The target was a DUF7674 domain-containing protein from Micromonospora.

Target sequence: MLAAKDAAEVRRWTSNPSAADADEGDAEDPPLLLRLSHLAGALTEHVDDMPASERVAFFGILDAVLADGDQSERDAVATGFLESMMAAADRGFDLRRVWHELGPRAQRYCRDWNAFTGVRSPDFMRPA

Starting minibinder sequence: MFFFSFLSKLSDEEEEAVYYLVKVLRRIKRRLEERGLSPEEIKKILGENFERNSGGDFFEEFLEDF

The predicted pose of the binder on its target:
Amino acid sequence: MLAAKDAAEVRRWTSNPSAADADEGDAEDPPLLLRLSHLAGALTEHVDDMPASERVAFFGILDAVLADGDQSERDAVATGFLESMMAAADRGFDLRRVWHELGPRAQRYCRDWNAFTGVRSPDFMRPA
Amino acid sequence: MFFFSFLSKLSDEEEEAVYYLVKVLRRIKRRLEERGLSPEEIKKILGENFERNSGGDFFEEFLEDF
């Protein structure tokens, strides 16, 4: 285990030392859940910079994954992205900005998350 | 090739996460095609949310790039 990591590191030094920065970008990716948590933070921070059509398309991708993704991908969208978006809302992000652009599966998850955490969902989050 | 103009505001790690989600969506679309669903059926399943807000044109062009 450690020996395999050490061998890979030595190979990088001897064969291509000037490309170490490029290799670092590909060495290991964080888990999808963490990557989507960070993405949610960025999206909520820059929401005003996104055209509405792009927000709708992006949230549609999330709902498609919730509907038909693998278990780990569904968990990453729900626990990674949506819970982080709700955490941003607790810190001042105006969830109303995006609520009607979320798909129905994402909306339901956010209501269930509020119920789980003891937070009352505001009226704008009610199912139609 | 699909392009979100918003990607220019993201870090490289964040942009890669968007690309990963697009790749997952492409895999889902291929699975539905392999099950024999027509393009209209796939658009309905994947694009239902967009028809409420945008009329589906943006998402349909997005799917055609895959």
């Amino acid at each position: 285990m450690l020996a395999a990591k050490d061998a890979a590191e030595v190979r990088r030094w001897t064969s291509n030392p000037s490309a170490a920065d490029a290799d670092e970008g590909d060495a290991e990716d964080p888990p999808l859940l963490l990557r989507l948590s960070h993405l949610a933070g960025a999206l909520t921070e820059h929401v005003d910079d996104m055209p509405a059509s792009e927000r709708v398309a992006f949230f549609g991708i999330l709902d498609a994954v919730l509907a038909d993704g693998d278990q780990s991908e569904r968990d990453a969208v729900a626990t990674g992205f949506l819970e982080s978006m709700m955490a941003a809302a607790d810190r001042g992000f105006d969830l109303r900005r995006v609520w009607h652009e979320l798909g129905p599966r994402a909306q339901r998850y956010c209501r269930d998350w509020n119920a789980f955490t003891g937070v009352r969902s505001p009226d704008f989050m009610r199912p139609a | 090739m699909f392009f979100f103009s918003f990607l220019s505001k993201l870090s490289d790690e964040e942009e890669e996460a968007v690309y990963y989600l697009v790749k997952v969506l492409r895999r889902i679309k291929r699975r539905l095609e392999e099950r024999g669903l027509s393009p209209e059926e796939i658009k309905k399943i994947l694009g239902e949310n967009f028809e409420r807000n945008s009329g589906g044109d943006f998402f349909e062009e997005f799917l055609e790039d895959f």

Every structure and every effect on binding described here came from computation, not from an experiment.

## Candidate 1

The binder mutations Phe4→Trp, Leu10→Gln and Phe62→Ser came together. Phe4 had rested against target Glu54, Ala57, Phe58 and Ile61, Leu10 had grazed Leu39 and Ala42, and Phe62 had touched Ile61. Introducing them sharply lowered predicted affinity, so the starting design remained the reference. No reliable complex emerged, and no single mutation could be blamed.

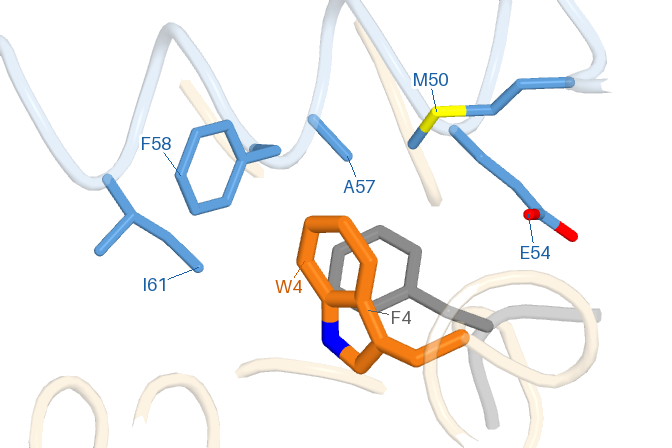
Phe4→Trp near target Glu54, Phe58 and Ile61, with the old side chain gray, the new one orange and target residues blue. Only one of the repeated predictions is pictured each time, with dashes for its possible hydrogen bonds; the text follows the consensus of the predictions, so the two can differ.

## Candidate 2

Ser5→His replaced a serine hydrogen-bonded to target Glu54. The thing to know is that it left the predicted interaction about the same. Histidine kept those bonds, perhaps explaining the tolerance, and also touched target Pro51. It was not retained.

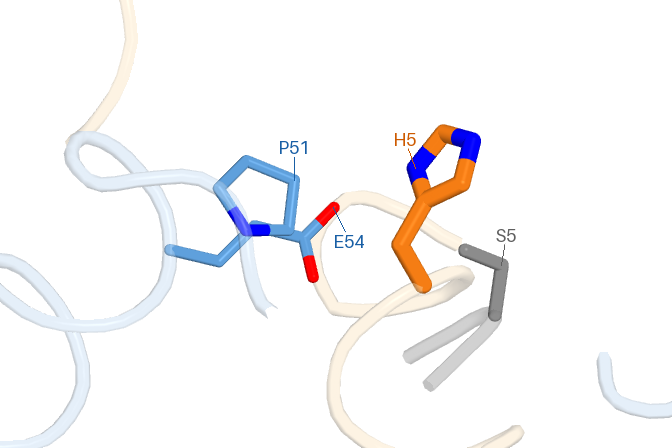
Ser5→His beside target Pro51 and Glu54.

## Candidate 3

Lys9→Phe changed a first-helix residue lying against target Asp49. Following this mutation, the complex showed improved predicted binding, and the candidate became the reference. Phe9 kept that contact and added target His46, suggesting that a ring covered this surface better than a flexible lysine.

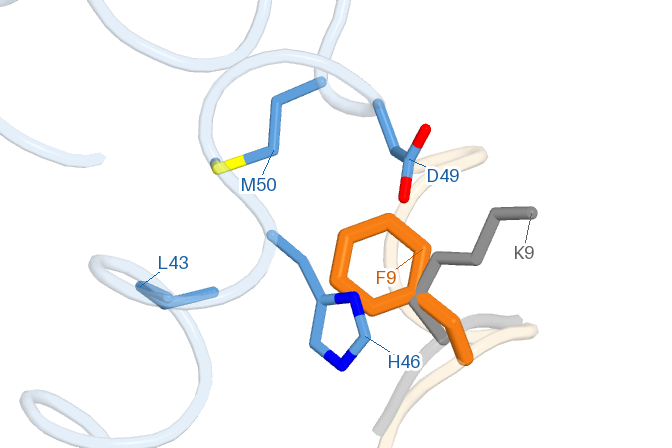
Lys9→Phe among target Leu43, His46, Asp49 and Met50.

## Candidate 4

Asn49→Tyr altered a third-helix residue that touched target Asp63 and Pro104 and hydrogen-bonded to Arg105. Introducing it kept predicted affinity level, and the reference stood. Tyrosine met target Asp63, Ala64 and Ala67 and hydrogen-bonded to Asp68, apparently an even trade.

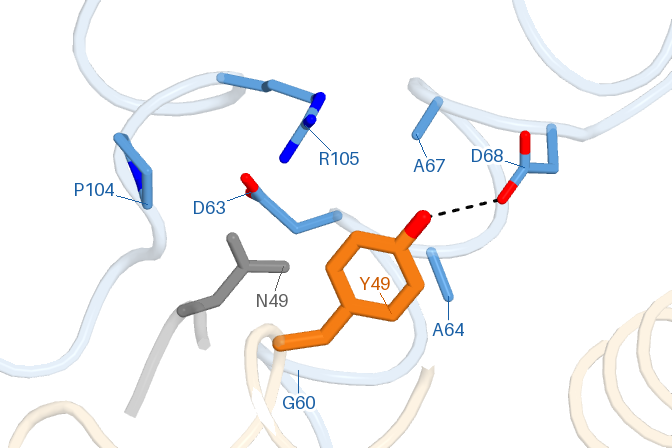
Asn49→Tyr near target Asp63, Asp68 and Arg105.

## Candidate 5

Glu15→Met replaced a second-helix residue with no lasting target contact. The main point is that it greatly weakened the predicted interaction and was discarded. Methionine found no partner either, but the binder shifted, its Phe6 losing packing against target Leu43 and Glu54. The contacts did not explain why.

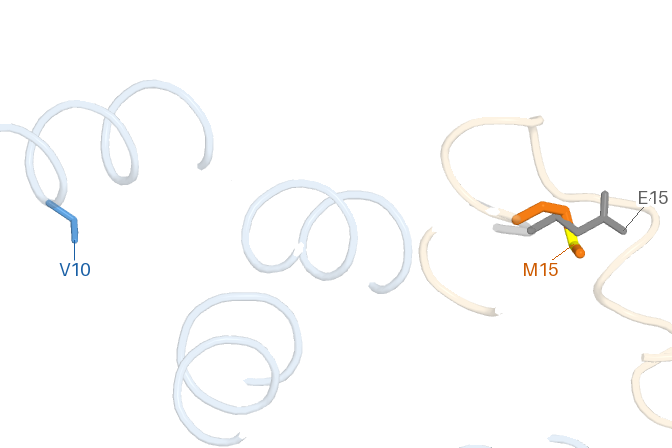
Glu15→Met with target Val10.

## Candidate 6

Lys23→Glu and Ile42→Val, at positions without stable target contacts, accompanied Asn49→Tyr, which removed the asparagine bonded to target Arg105. Following these mutations, predicted binding was essentially unchanged, and none was kept. Tyr49 again bonded to target Asp68, but the binder shifted and its Arg27 and Arg31 lost salt bridges to target Asp70, possibly cancelling any gain.

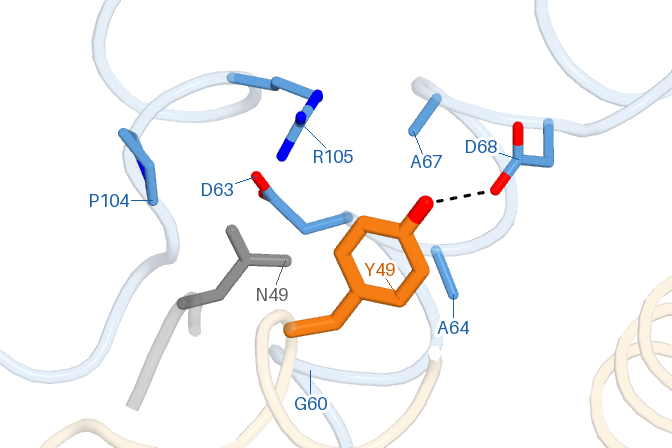
Asn49→Tyr near target Ala64, Ala67, Asp68 and Arg105.

## Candidate 7

Lys23→Glu alone reversed a second-helix charge that had no regular target partner. Introducing it roughly preserved predicted affinity, leaving the reference in place. Glutamate also stayed unengaged, probably why the charge mattered little, although binder Asn49 lost its bond to target Arg105.

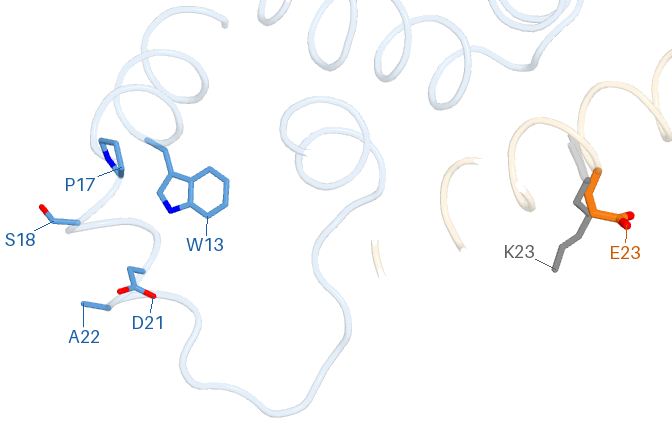
Lys23→Glu with target Trp13, Pro17 and Asp21.

## Candidate 8

Phe4→Ser, Ala17→Thr and Asn49→Tyr were combined. Phe4 had covered the target patch around Ala57 and Phe58, Ala17 had touched Leu39, and Asn49 had bonded to Arg105. What mattered was that together they strengthened the predicted interaction, giving a new reference.

Thr17 hydrogen-bonded to target Arg35 and packed against Arg35, Leu36 and Leu39, while Tyr49 bonded to Asp68. Ser4 only brushed the target, but the binder shifted and its Phe3 took over much of the vacated patch, plausibly compensating for the missing ring.

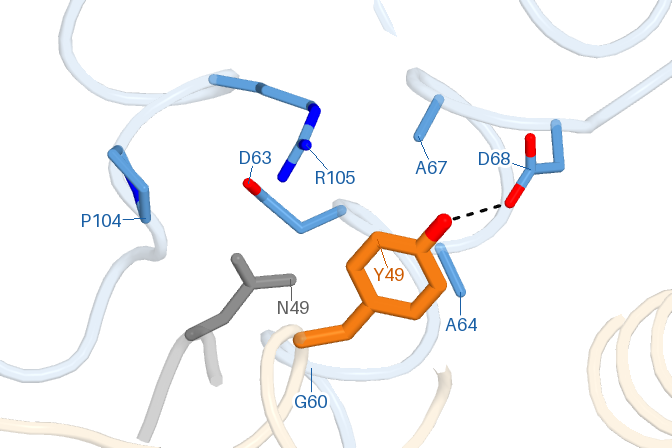
Asn49→Tyr beside target Ala64, Ala67 and Asp68.

## Candidate 9

Thr17→Ala removed the threonine's hold on target Arg35, Leu36 and Leu39. Following this reversal, the complex showed impaired predicted binding, so Thr17 stayed. Alanine scarcely reached the surface. This isolated a contribution from threonine, whose hydroxyl and methyl groups likely suited a site mixing arginine with leucines.

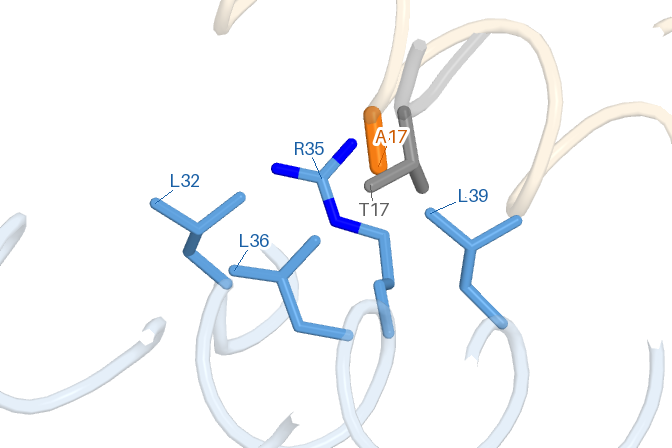
Thr17→Ala among target Leu32, Arg35, Leu36 and Leu39.

## Candidate 10

Phe9→Asp, Thr17→Ile and Tyr49→Glu changed residues that engaged the target around His46, Arg35 and Asp68, respectively. Introducing them lowered predicted affinity severely, and they were dropped. The binder could not be placed with confidence. Exchanging two rings for carboxylates near target aspartates and removing a hydroxyl might all have contributed.

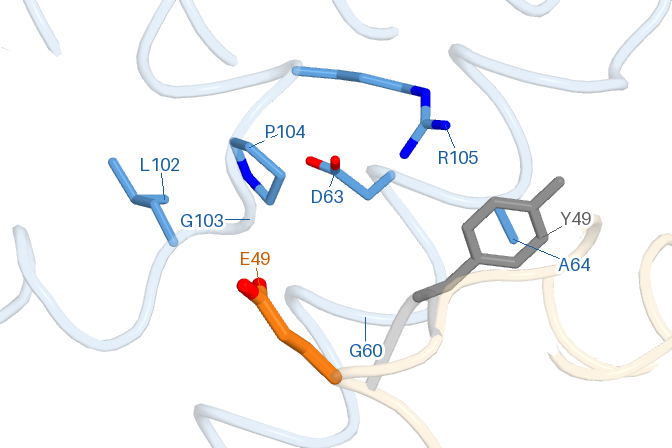
Tyr49→Glu with target Asp63, Ala64 and Arg105.

## Candidate 11

Ser4→Phe, Leu10→Phe and Tyr49→Glu replaced residues that, respectively, grazed target Glu54, touched Leu39, and met Ala64, Ala67 and Asp68. The thing to know is that the combination weakened the predicted interaction and was set aside. Both new rings found packing, but binder Phe3 lost its own as the complex shifted. Glu49 formed a salt bridge with target Arg105 yet sat near Asp63, where repulsion may have offset it.

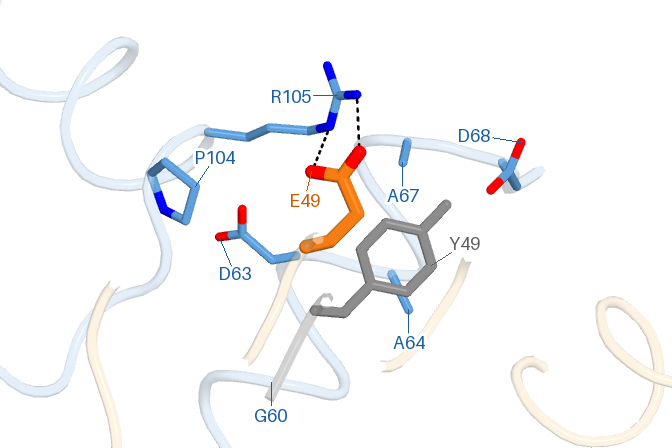
Tyr49→Glu near target Asp63, Asp68 and Arg105.

## Candidate 12

Ser5→Ala, Leu21→Lys and Ile28→Gln came together. On the target, Ser5 had met Pro51 and Glu54, Leu21 had lain against Leu36 and Phe58, and Ile28 had touched Asp68. Following these mutations, predicted binding was badly impaired, and the reference held. The binder sat differently, with Gln28 reaching target Thr79 and Glu83. Placing a charge at Leu21's hydrophobic site was a plausible cause, though not tested alone.

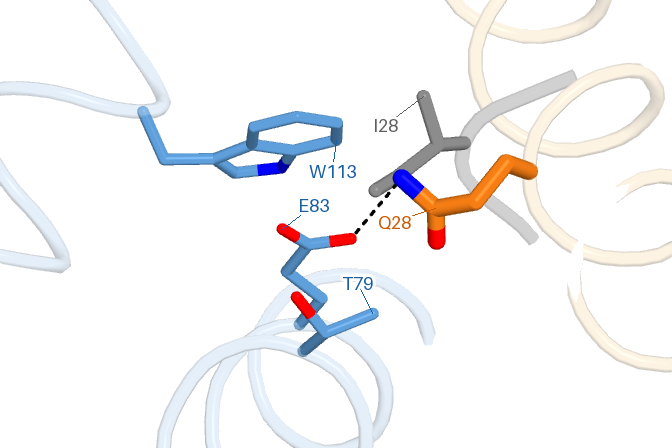
Ile28→Gln with target Thr79, Glu83 and Trp113.

## Candidate 13

Gly55→Ala added a methyl group in the fourth helix, where glycine had made no persistent target contact. Introducing it raised predicted affinity, and this became the reference. Alanine nestled against target Val56 and Ala57, probably filling a small gap and perhaps steadying the helix.

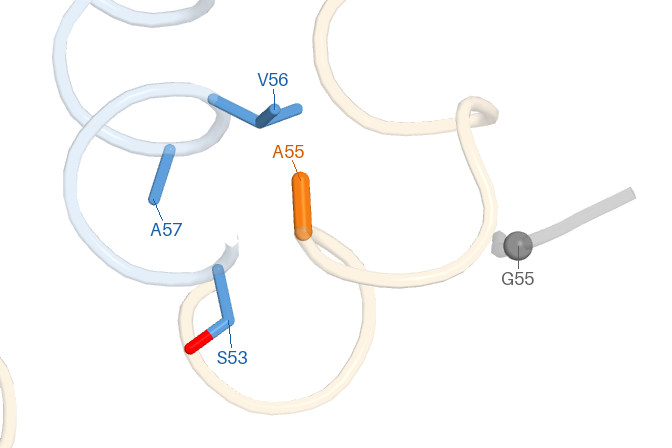
Gly55→Ala beside target Ser53, Val56 and Ala57.

## Candidate 14

Leu32→Tyr changed a residue in the binder's second helix that lacked a stable target partner. The upshot was that it left the predicted interaction much as it was, and it was not kept. Tyrosine hydrogen-bonded to target Asp68, but may merely have replaced bonds to water.

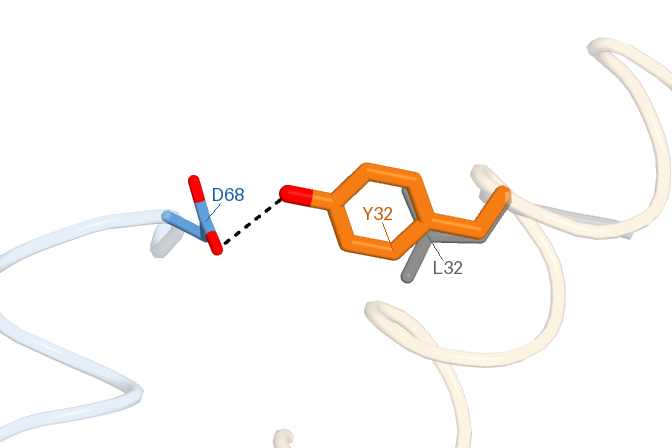
Leu32→Tyr with target Asp68.

## Candidate 15

Phe50→Arg replaced a third-helix ring lying over target Ala57, Gly60 and Ile61. Following this mutation, the complex showed poorer predicted binding, so Phe50 stayed. Arginine found no lasting contact, and the binder shifted, its Thr17 losing the bond to target Arg35. The nonpolar patch likely offered a charged group little.

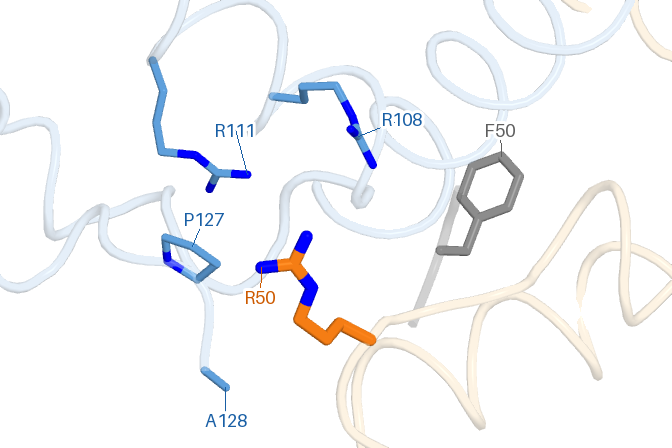
Phe50→Arg with target Arg108, Arg111, Pro127 and Ala128.

## Candidate 16

Met1→Ser, Ser54→Gly and Gly56→Lys were combined. Of the old residues, only Ser54, in a loop, had consistently touched the target, at Ser53. The thing to know is that the set strengthened the predicted interaction and became the reference. The new residues made little or no contact, but binder Arg52 gained a hydrogen bond to the backbone of target Leu102. Glycine may have let the loop adjust, though no mutation was isolated.

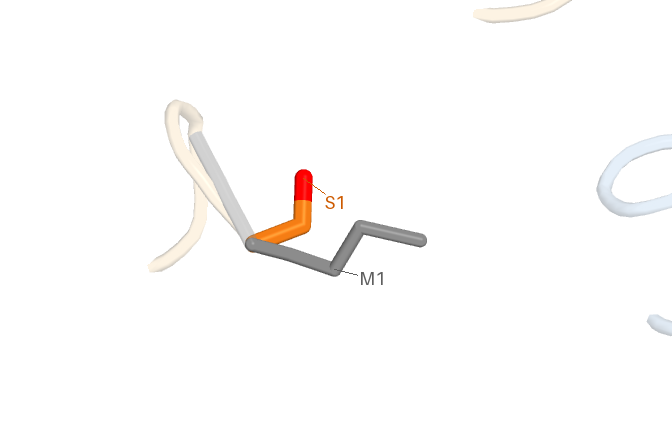
Met1→Ser, with no target residue close enough to draw.

## Candidate 17

Arg52→Gly removed a loop side chain that touched target Val56 and hydrogen-bonded to the backbone of Glu101 and Leu102. Introducing it lowered predicted affinity, so Arg52 stayed. Glycine kept none of these contacts, suggesting that arginine's reach and hydrogen-bond donors had anchored the loop.

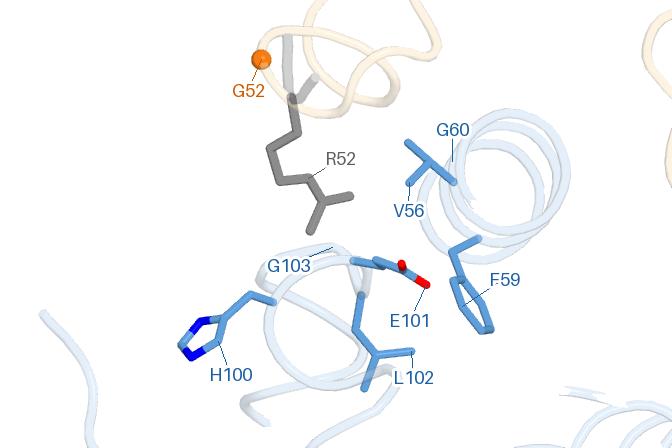
Arg52→Gly near target Val56, Glu101 and Leu102.

## What the predictions favored

Candidate 16 was the best design, with far better predicted binding than the start. It carried Met1→Ser, Phe4→Ser, Lys9→Phe, Ala17→Thr, Asn49→Tyr, Ser54→Gly, Gly55→Ala and Gly56→Lys.

Final sequence: SFFSSFLSFLSDEEEETVYYLVKVLRRIKRRLEERGLSPEEIKKILGEYFERNGAKDFFEEFLEDF

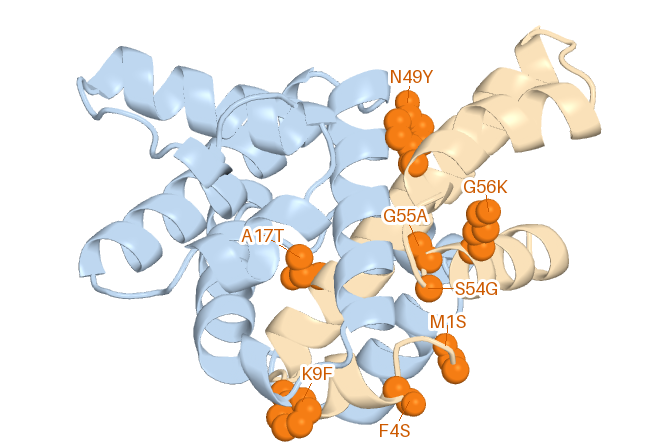
The final complex, with the target pale blue, the binder pale orange and side chains differing from the start as orange spheres.

The predictions favored hydrophobic coverage of the target's helices: binder Phe3, Phe6 and Leu21 around target Phe58, and binder Phe50 and Phe58 over target Ala57 and Ile61. Single mutations supported aromatic rings at binder positions 9 and 50, threonine at 17, alanine at 55 and arginine at 52. Binder Arg27 and Arg31 also paired with target Asp70, and Tyr49 bonded to target Asp68, although that tyrosine brought no clear gain alone.

The predictions disfavored trimming Thr17 or Arg52, putting methionine at position 15, and placing charges at hydrophobic contacts, shown directly at position 50 and only in combinations at 9, 21 and 49. An extra hydrogen bond, as at position 32, was not by itself enough to improve predicted binding.